# Side-chain swaps in a minibinder against a DUF6933 domain

The target is a DUF6933 domain-containing protein from the Terrabacteria group.

Target sequence: MILRCTAKMLTLLGVRATALADAPPSGDDWYLNLLWIDRRKCLLLTHADTLFPVFVADVRKADLRPIGPYVVSLVEEHLRSEDLALDTLGRLDPGGVRLAKTASRSILGVTNETAFHARYRIEAMGGIDRSGAVLLNRFLRQTLHNRGGAYVTPLDLVAQRLRFE

Starting binder: MSKKEKLKKKLMRYFKNVFRFYKEDPAYGESTDITPEEVYEIFTSNFPAFIKQIAKVFNMSEEEVKEIIKEAFEEFKEELEK

Backbone model:
């Protein structure tokens, strides 16, 4: 797994962007973004090919060490919650996670769109302490994005990927 | 705060976040400066889907959402000029 971290995320991890080796973009890359909501650290993961989001509220810096096993465990949990095989969105190896720089304007745009909807949905649910992770993430996975002139949700893209296996 | 004012505030944050990503994120390479107009161009590539989702989530018409987006973008531009 290549974990492509935003600048704020690298700062939180104590990693300099210049210390990261270049990695070719892959459809199974995951983008990791840091959000602050209701004064809490939150993480947003986005799968590059399917735009599949994993939103996690109220993370602690200690939970991020080591980041690789933590992210793999989260993705596995959320694939199970959608009744998906653990390899649906690429190989998940806790010891095989590499950090890299972000490499796609398009995916960063999607990440910002998903974050916008997450902030709104959390407010509508009564704040971060009242936001159920399953319902919030299901909502985000049904958000429309423009992909090549078509309007698709992350769940649509997952379904398309499953048809071509 | 009205539904319109809540949406405009969230859109202002959204525009500021994209502007910041352009200046700070390594994916944009050595390009360090972006104009407000360039920020708007990046958004318009995704606006049709974004507008539909906002309209659904905020229970507004797409035309009302488009108007609020324009207002929020003009306010964003004014803040950058300060």
């Amino acid at each position: 797994m290549i974990l492509r971290c935003t600048a704020k995320m690298l700062t939180l991890l104590g990693v300099r962007a210049t210390a990261l080796a270049d990695a070719p973009p892959s459809g199974d890359d995951w983008y990791l973004n840091l959000l602050w909501i209701d004064r809490r650290k939150c993480l947003l993961l986005t799968h590059a090919d399917t735009l599949f989001p994993v939103f996690v509220a109220d993370v602690r810096k200690a939970d991020l060490r080591p980041i690789g096993p933590y992210v793999v465990s989260l993705v596995e949990e959320h694939l199970r919650s959608e009744d998906l095989a653990l390899d649906t969105l690429g190989r998940l190896d806790p010891g095989g996670v590499r950090l890299a720089k972000t490499a796609s304007r398009s995916i960063l745009g999607v990440t910002n769109e998903t974050a916008f909807h997450a902030r709104y949905r959390i407010e509508a649910m009564g704040g971060i302490d009242r936001s159920g992770a399953v319902l919030l993430n299901r909502f985000l996975r049904q958000t429309l994005h423009n992909r090549g002139g078509a309007y698709v949700t992350p769940l649509d893209l997952v379904a398309q990927r499953l048809r071509f296996e | 705060m009205s539904k319109k004012e809540k949406l405009k505030k969230k859109l202002m944050r959204y525009f500021k976040n994209v502007f910041r990503f352009y200046k700070e994120d390594p994916a944009y390479g050595e390009s360090t400066d972006i104009t407000p107009e360039e920020v708007y161009e990046i958004f318009t590539s995704n606006f049709p889907a974004f507008i539909k989702q906002i309209a659904k989530v905020f229970n507004m018409s797409e035309e009302e959402v488009k108007e609020i987006i324009k207002e929020a973008f003009e306010e964003f531009k004014e803040e950058l000029e300060k």

All structures and binding outcomes here come from prediction, not measurement.

## 1. p.Glu24Val and p.Ala49Ser

Binder Glu24, in helix 1, grazes target Ala7, while Ala49, in helix 2, nestles against target Leu144, His145, Asn146 and Tyr151. The candidate comes out behind in the prediction, so the starting design remains the baseline. The variant cannot be placed reliably on the target, leaving the cause unclear.

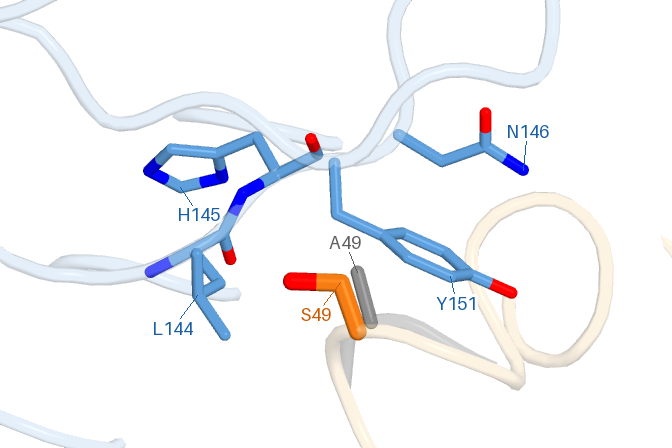
p.Ala49Ser, overlaid on the earlier pose beside target Leu144, His145, Asn146 and Tyr151, with the old side chain gray, the new orange and target residues blue. Dashes in these pictures mark polar contacts in a single prediction; the text goes by what most predictions agree on, which may be fewer bonds.

## 2. p.Pro26Phe

Binder Pro26, in helix 1, only brushes target Thr102. The swap is predicted to boost binding greatly and becomes the baseline. Phe26 rests on target Leu108, and binder Asp25 gains hydrogen bonds to the backbone of target Ala7 and Lys8. The aromatic ring probably covers a hydrophobic patch beyond proline's reach.

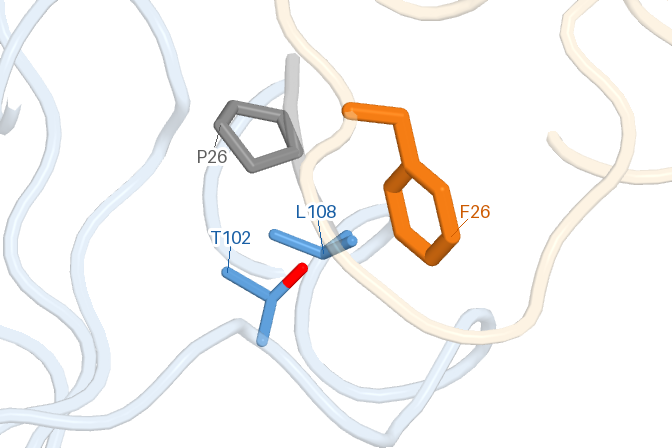
p.Pro26Phe near target Thr102 and Leu108, with the old binder overlaid on the new pose.

## 3. p.Lys3Ile, p.Asp25Glu and p.Glu30Asp

Binder Asp25, in helix 1, hydrogen-bonds to target Thr6 and the Ala7 and Lys8 backbone; binder Lys3 and Glu30 make no lasting contact. This candidate is a better predicted binder, and all three swaps are kept. Glu25 lies against target Thr6 and Ala7, still bonding to the latter's backbone, while the other two positions stay unengaged. The contacts do not explain the gain.

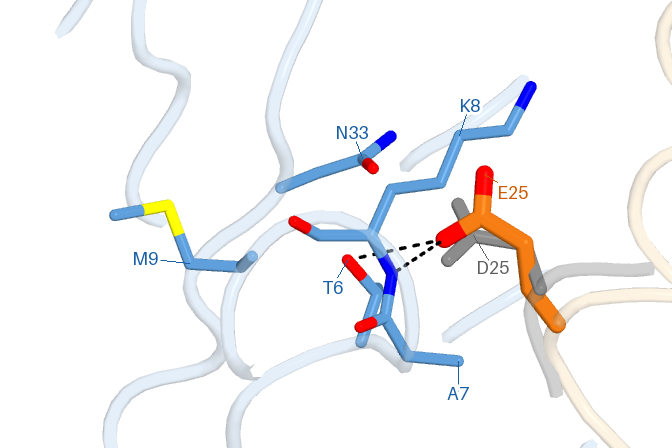
p.Asp25Glu beside target Thr6, Ala7 and Lys8.

## 4. p.Lys10Arg and p.Gln53Trp

Binder Lys10, in helix 1, touches target Phe116 and Tyr120 and forms a salt bridge with Glu123. Binder Gln53, in helix 2, meets target His117 and Thr143 and hydrogen-bonds to the Leu144 backbone. The pair is predicted to diminish binding sharply and is dropped. Arg10 keeps the bridge but leaves target Phe116; Trp53 contacts target His117 and Phe139 without the backbone bond. Trading a polar amide for a bulky ring may be costly, though either swap could be responsible.

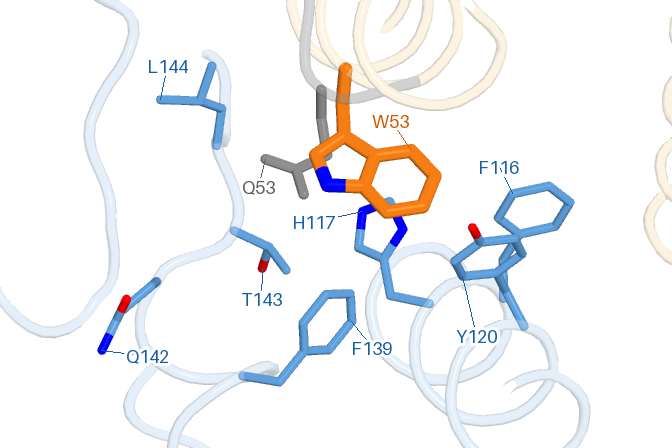
p.Gln53Trp among target His117, Phe139, Thr143 and Leu144.

## 5. p.Val18Leu

Binder Val18, in helix 1, sits against target Asn112. Leucine gives a poorer predicted binder, and valine stays. Leu18 touches the same residue, and binder Ile42 gains contact with target Arg105. The contacts show no obvious fault; the longer side chain may fit less comfortably.

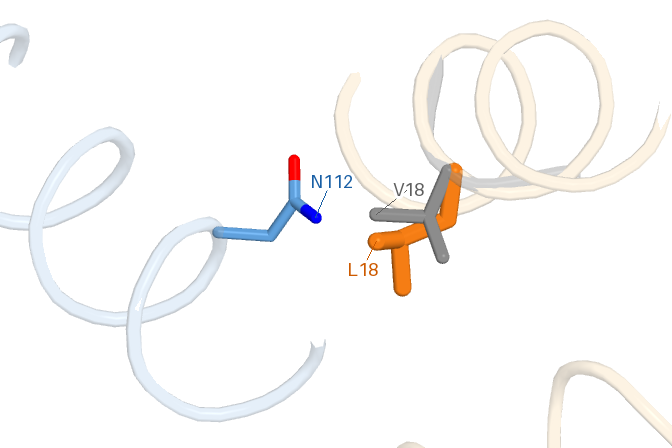
p.Val18Leu beside target Asn112.

## 6. p.Ile34Val and p.Phe58Tyr

Binder Ile34, in a loop, has no stable target contact, while Phe58, in helix 2, leans on target Tyr120. The candidate falls far behind in the prediction and is set aside. Val34 remains unengaged, Tyr58 still meets target Tyr120, and binder Lys10 leaves target Phe116. The added hydroxyl may suit these aromatic surroundings poorly, but the contacts hardly account for so large a loss.

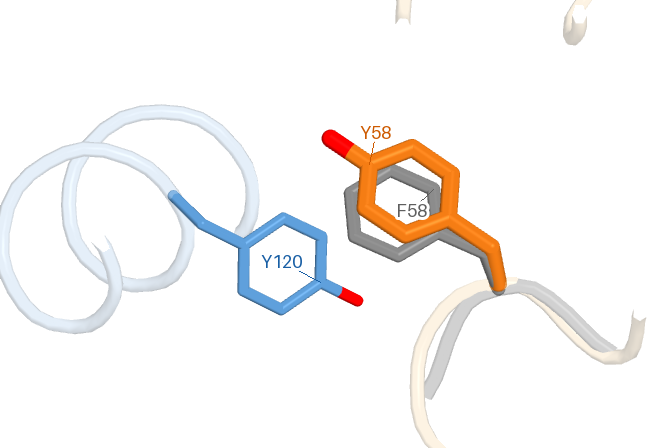
p.Phe58Tyr beside target Tyr120.

## 7. p.Lys52Ala and p.Phe58Met

In binder helix 2, Lys52 lies along target Leu144 and Tyr151, and Phe58 against target Tyr120. Together the swaps are predicted to boost binding, making this the baseline. Ala52 retains target Tyr151, Met58 retains Tyr120, and binder Lys10 again leaves target Phe116. Binder Pro48 gains a backbone hydrogen bond to target Tyr151, while binder Ile34 and Glu38 engage target Arg105 through packing and a salt bridge, respectively. Smaller or more flexible side chains may let the helix settle better, though neither swap is tested alone.

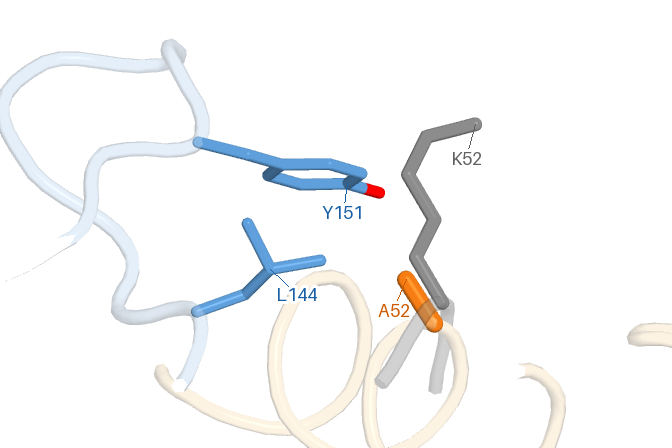
p.Lys52Ala beside target Leu144 and Tyr151.

## 8. p.Lys10Leu, p.Asn17Asp and p.Tyr22Leu

In binder helix 1, Lys10 pairs with target Glu123, Asn17 is unengaged, and Tyr22 covers target Leu108 while hydrogen-bonding to the Arg105 and Gly109 backbone. The result is a much poorer predicted binder, and the baseline stands. Leu10 touches target Arg119 and Tyr120, with binder Lys6 taking over the salt bridge. Asp17 skims target Asn112 and Arg119, and Leu22 merely rests on target Arg105. Losing tyrosine's hydrogen bonds is one plausible cause.

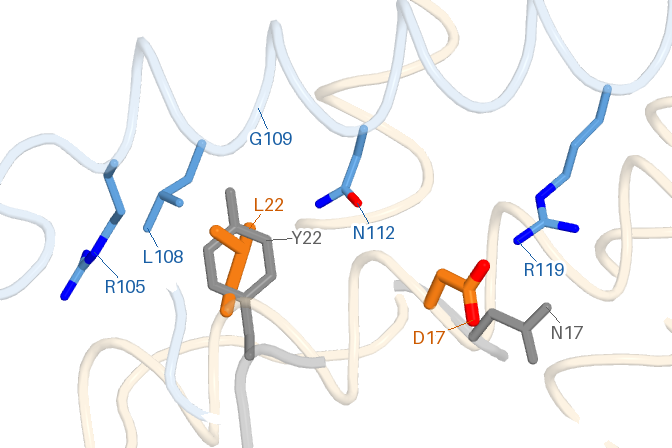
p.Tyr22Leu and p.Asn17Asp near target Arg105, Leu108, Gly109, Asn112 and Arg119.

## 9. p.Asn17Asp and p.Phe21Asp

Binder Asn17 has no regular partner, whereas Phe21, a turn along helix 1, contacts target Thr6, Leu108 and Asn112. The prediction puts this candidate well behind, and neither swap is kept. Asp17 grazes target Arg119, and Asp21 only brushes target Lys8, Asn33 and Asn112. A short, charged side chain probably cannot replace the ring's packing, although Asp17 may contribute.

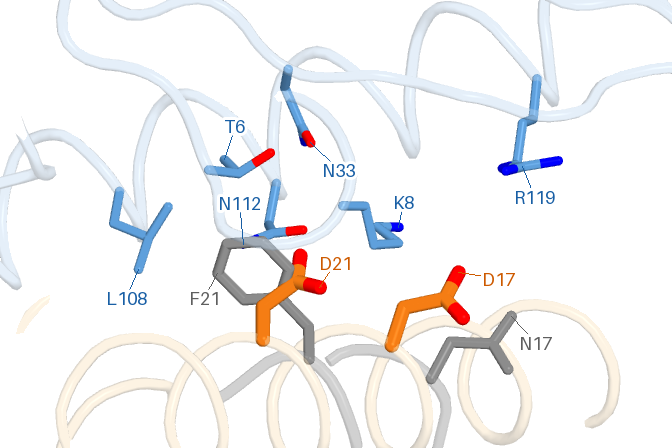
p.Phe21Asp and p.Asn17Asp near target Thr6, Leu108, Asn112 and Arg119.

## 10. p.Glu25Asp

Binder Glu25 touches target Thr6 and hydrogen-bonds to Thr102 and the Ala7 backbone. Restoring aspartate leaves predicted binding essentially unchanged, so Glu25 stays. Asp25 gives up both threonine contacts but bonds to the backbone of target Ala7 and Lys8. Either acid appears able to find hydrogen-bond partners here.

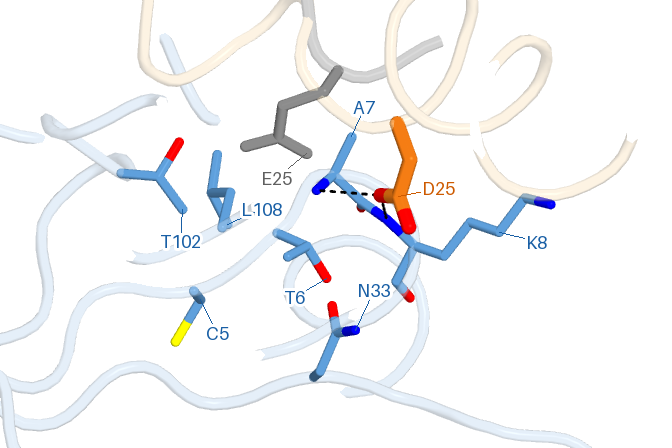
p.Glu25Asp near target Thr6, Ala7, Lys8 and Thr102.

## 11. p.Val18Leu

The swap returns on the newer baseline, where binder Val18 still meets target Asn112. It is predicted to diminish binding and is dropped again. Leu18 keeps that contact, but binder Ile34 and Glu38 lose target Arg105, and binder Ser45 loses its backbone hydrogen bond to target Asn146. Both leucine results suggest limited room at this position.

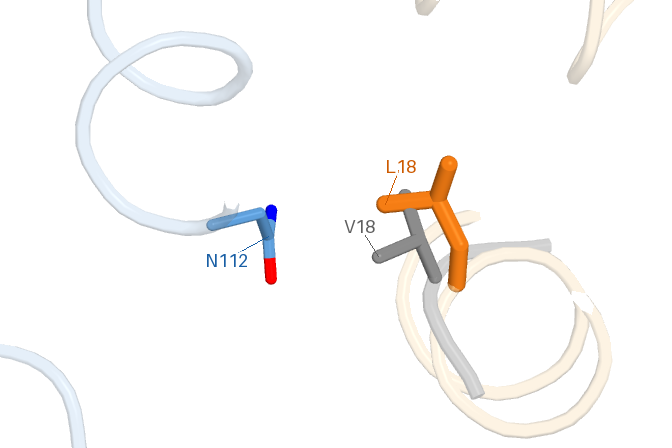
p.Val18Leu against target Asn112.

## 12. p.Glu25Asn, p.Asp33Glu and p.Glu81Ala

Binder Glu25 engages target Thr6, Ala7 and Thr102; the binder's loop residue Asp33 skims target Arg105, and its Glu81, in helix 3, has no lasting contact. The candidate comes out far behind in the prediction and is discarded. Asn25 touches target Thr6 and Leu108 and keeps the Ala7 bond, while contacts at the other two positions are unchanged. The binder shifts, however: its Leu11, Tyr14 and Asn46 stop packing against target Phe116, Asn112 and Glu113, respectively. That displacement may explain the loss, but its trigger is unresolved.

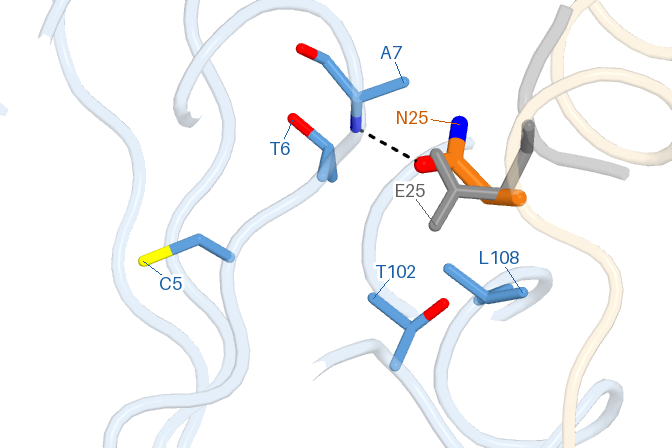
p.Glu25Asn near target Thr6, Ala7, Thr102 and Leu108.

## 13. p.Phe21Asp, p.Glu38Asp and p.Lys56Leu

Binder Phe21 contacts target Thr6, Leu108 and Asn112. In binder helix 2, Glu38 pairs with target Arg105 and Lys56 grazes target Gln142. These swaps are predicted to diminish binding greatly, and none is retained. Asp21 hydrogen-bonds to target Asn112, while Asp38 and Leu56 hold no target contact. The missing ring and broken salt bridge probably outweigh the new bond.

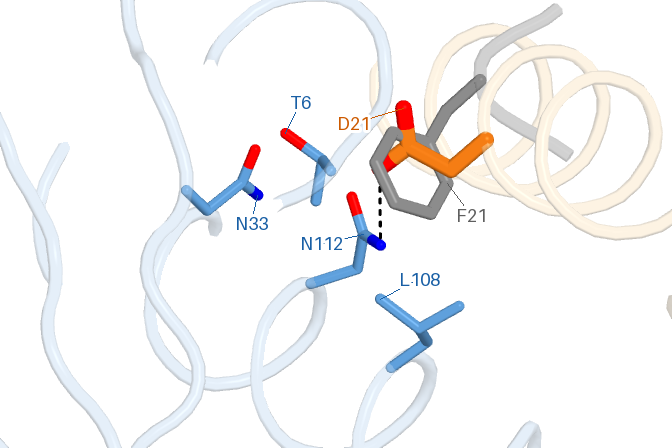
p.Phe21Asp among target Thr6, Leu108 and Asn112.

## 14. p.Glu25Asp and p.Pro48Asn

Binder Glu25 meets target Thr6, Ala7 and Thr102, while Pro48, in helix 2, rests on target Tyr151 and bonds to it through the backbone. This is a far poorer predicted binder, so the baseline holds. Asp25 turns to target Lys8 and Asn48 preserves the Tyr151 contacts, but binder Ile34 and Glu38 release target Arg105. Since p.Glu25Asp alone is neutral, suspicion falls on p.Pro48Asn, perhaps through loss of proline's rigidity.

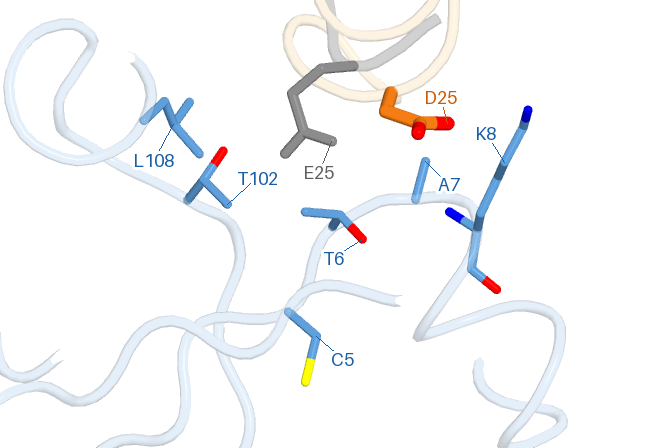
p.Glu25Asp beside target Thr6, Ala7, Lys8 and Thr102.

## 15. p.Glu25Asp and p.Leu80Ile

Binder Glu25 again starts against target Thr6, Ala7 and Thr102; binder Leu80, in helix 3, has no steady partner on the target. The candidate comes out about level in the prediction and is not adopted. Asp25 hydrogen-bonds to target Thr6 and the Ala7 and Lys8 backbone, and Ile80 stays unengaged. Both conservative swaps appear tolerated.

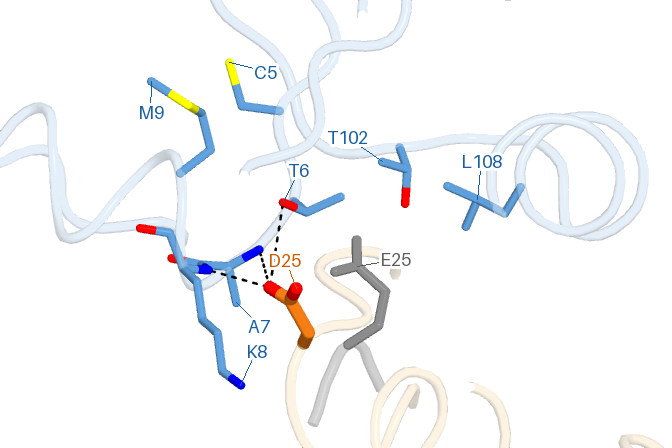
p.Glu25Asp near target Thr6, Ala7, Lys8 and Thr102.

## What the predictions favor

Candidate 7 is the best overall, a far better predicted binder than the start, with a confidently modelled interface. It carries p.Lys3Ile, p.Asp25Glu, p.Pro26Phe, p.Glu30Asp, p.Lys52Ala and p.Phe58Met.

Final binder: MSIKEKLKKKLMRYFKNVFRFYKEEFAYGDSTDITPEEVYEIFTSNFPAFIAQIAKVMNMSEEEVKEIIKEAFEEFKEELEK

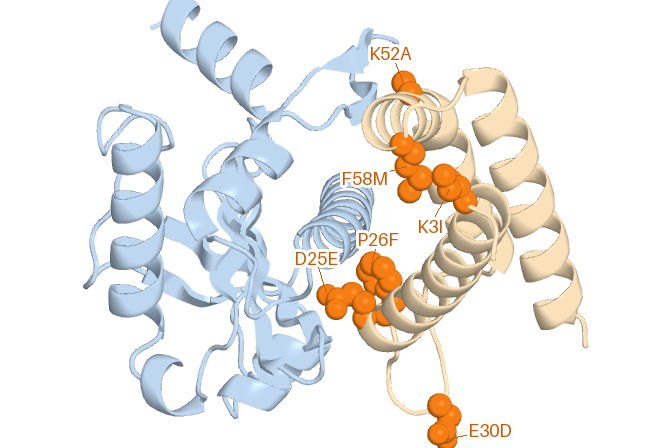
The final complex, with the target pale blue, the binder pale orange and side chains differing from the start as orange spheres.

The predictions favor aromatic cover of target Leu108 by binder Phe21, Tyr22 and Phe26, with the evidence clearest for Phe26. Nearby, either acid serves at binder position 25, compact Val18 suits target Asn112, and Glu38 reaches target Arg105.

Binder Leu11, Tyr14, Phe50 and Ile54, never varied, surround target Phe116, while binder Val57 and Met58 give target Tyr120 nonpolar partners. Binder Pro48, Ala49 and Ala52 present small side chains to target Tyr151. Binder Gln53 bonds to the target Leu144 backbone, and binder Lys10 pairs with target Glu123.

The predictions disfavor leucine at binder position 18 and, by inference, asparagine at 48. Aspartate at 17 or 21, leucine at 22, tryptophan at 53 and tyrosine at 58 also warrant caution, though each is seen only alongside other swaps.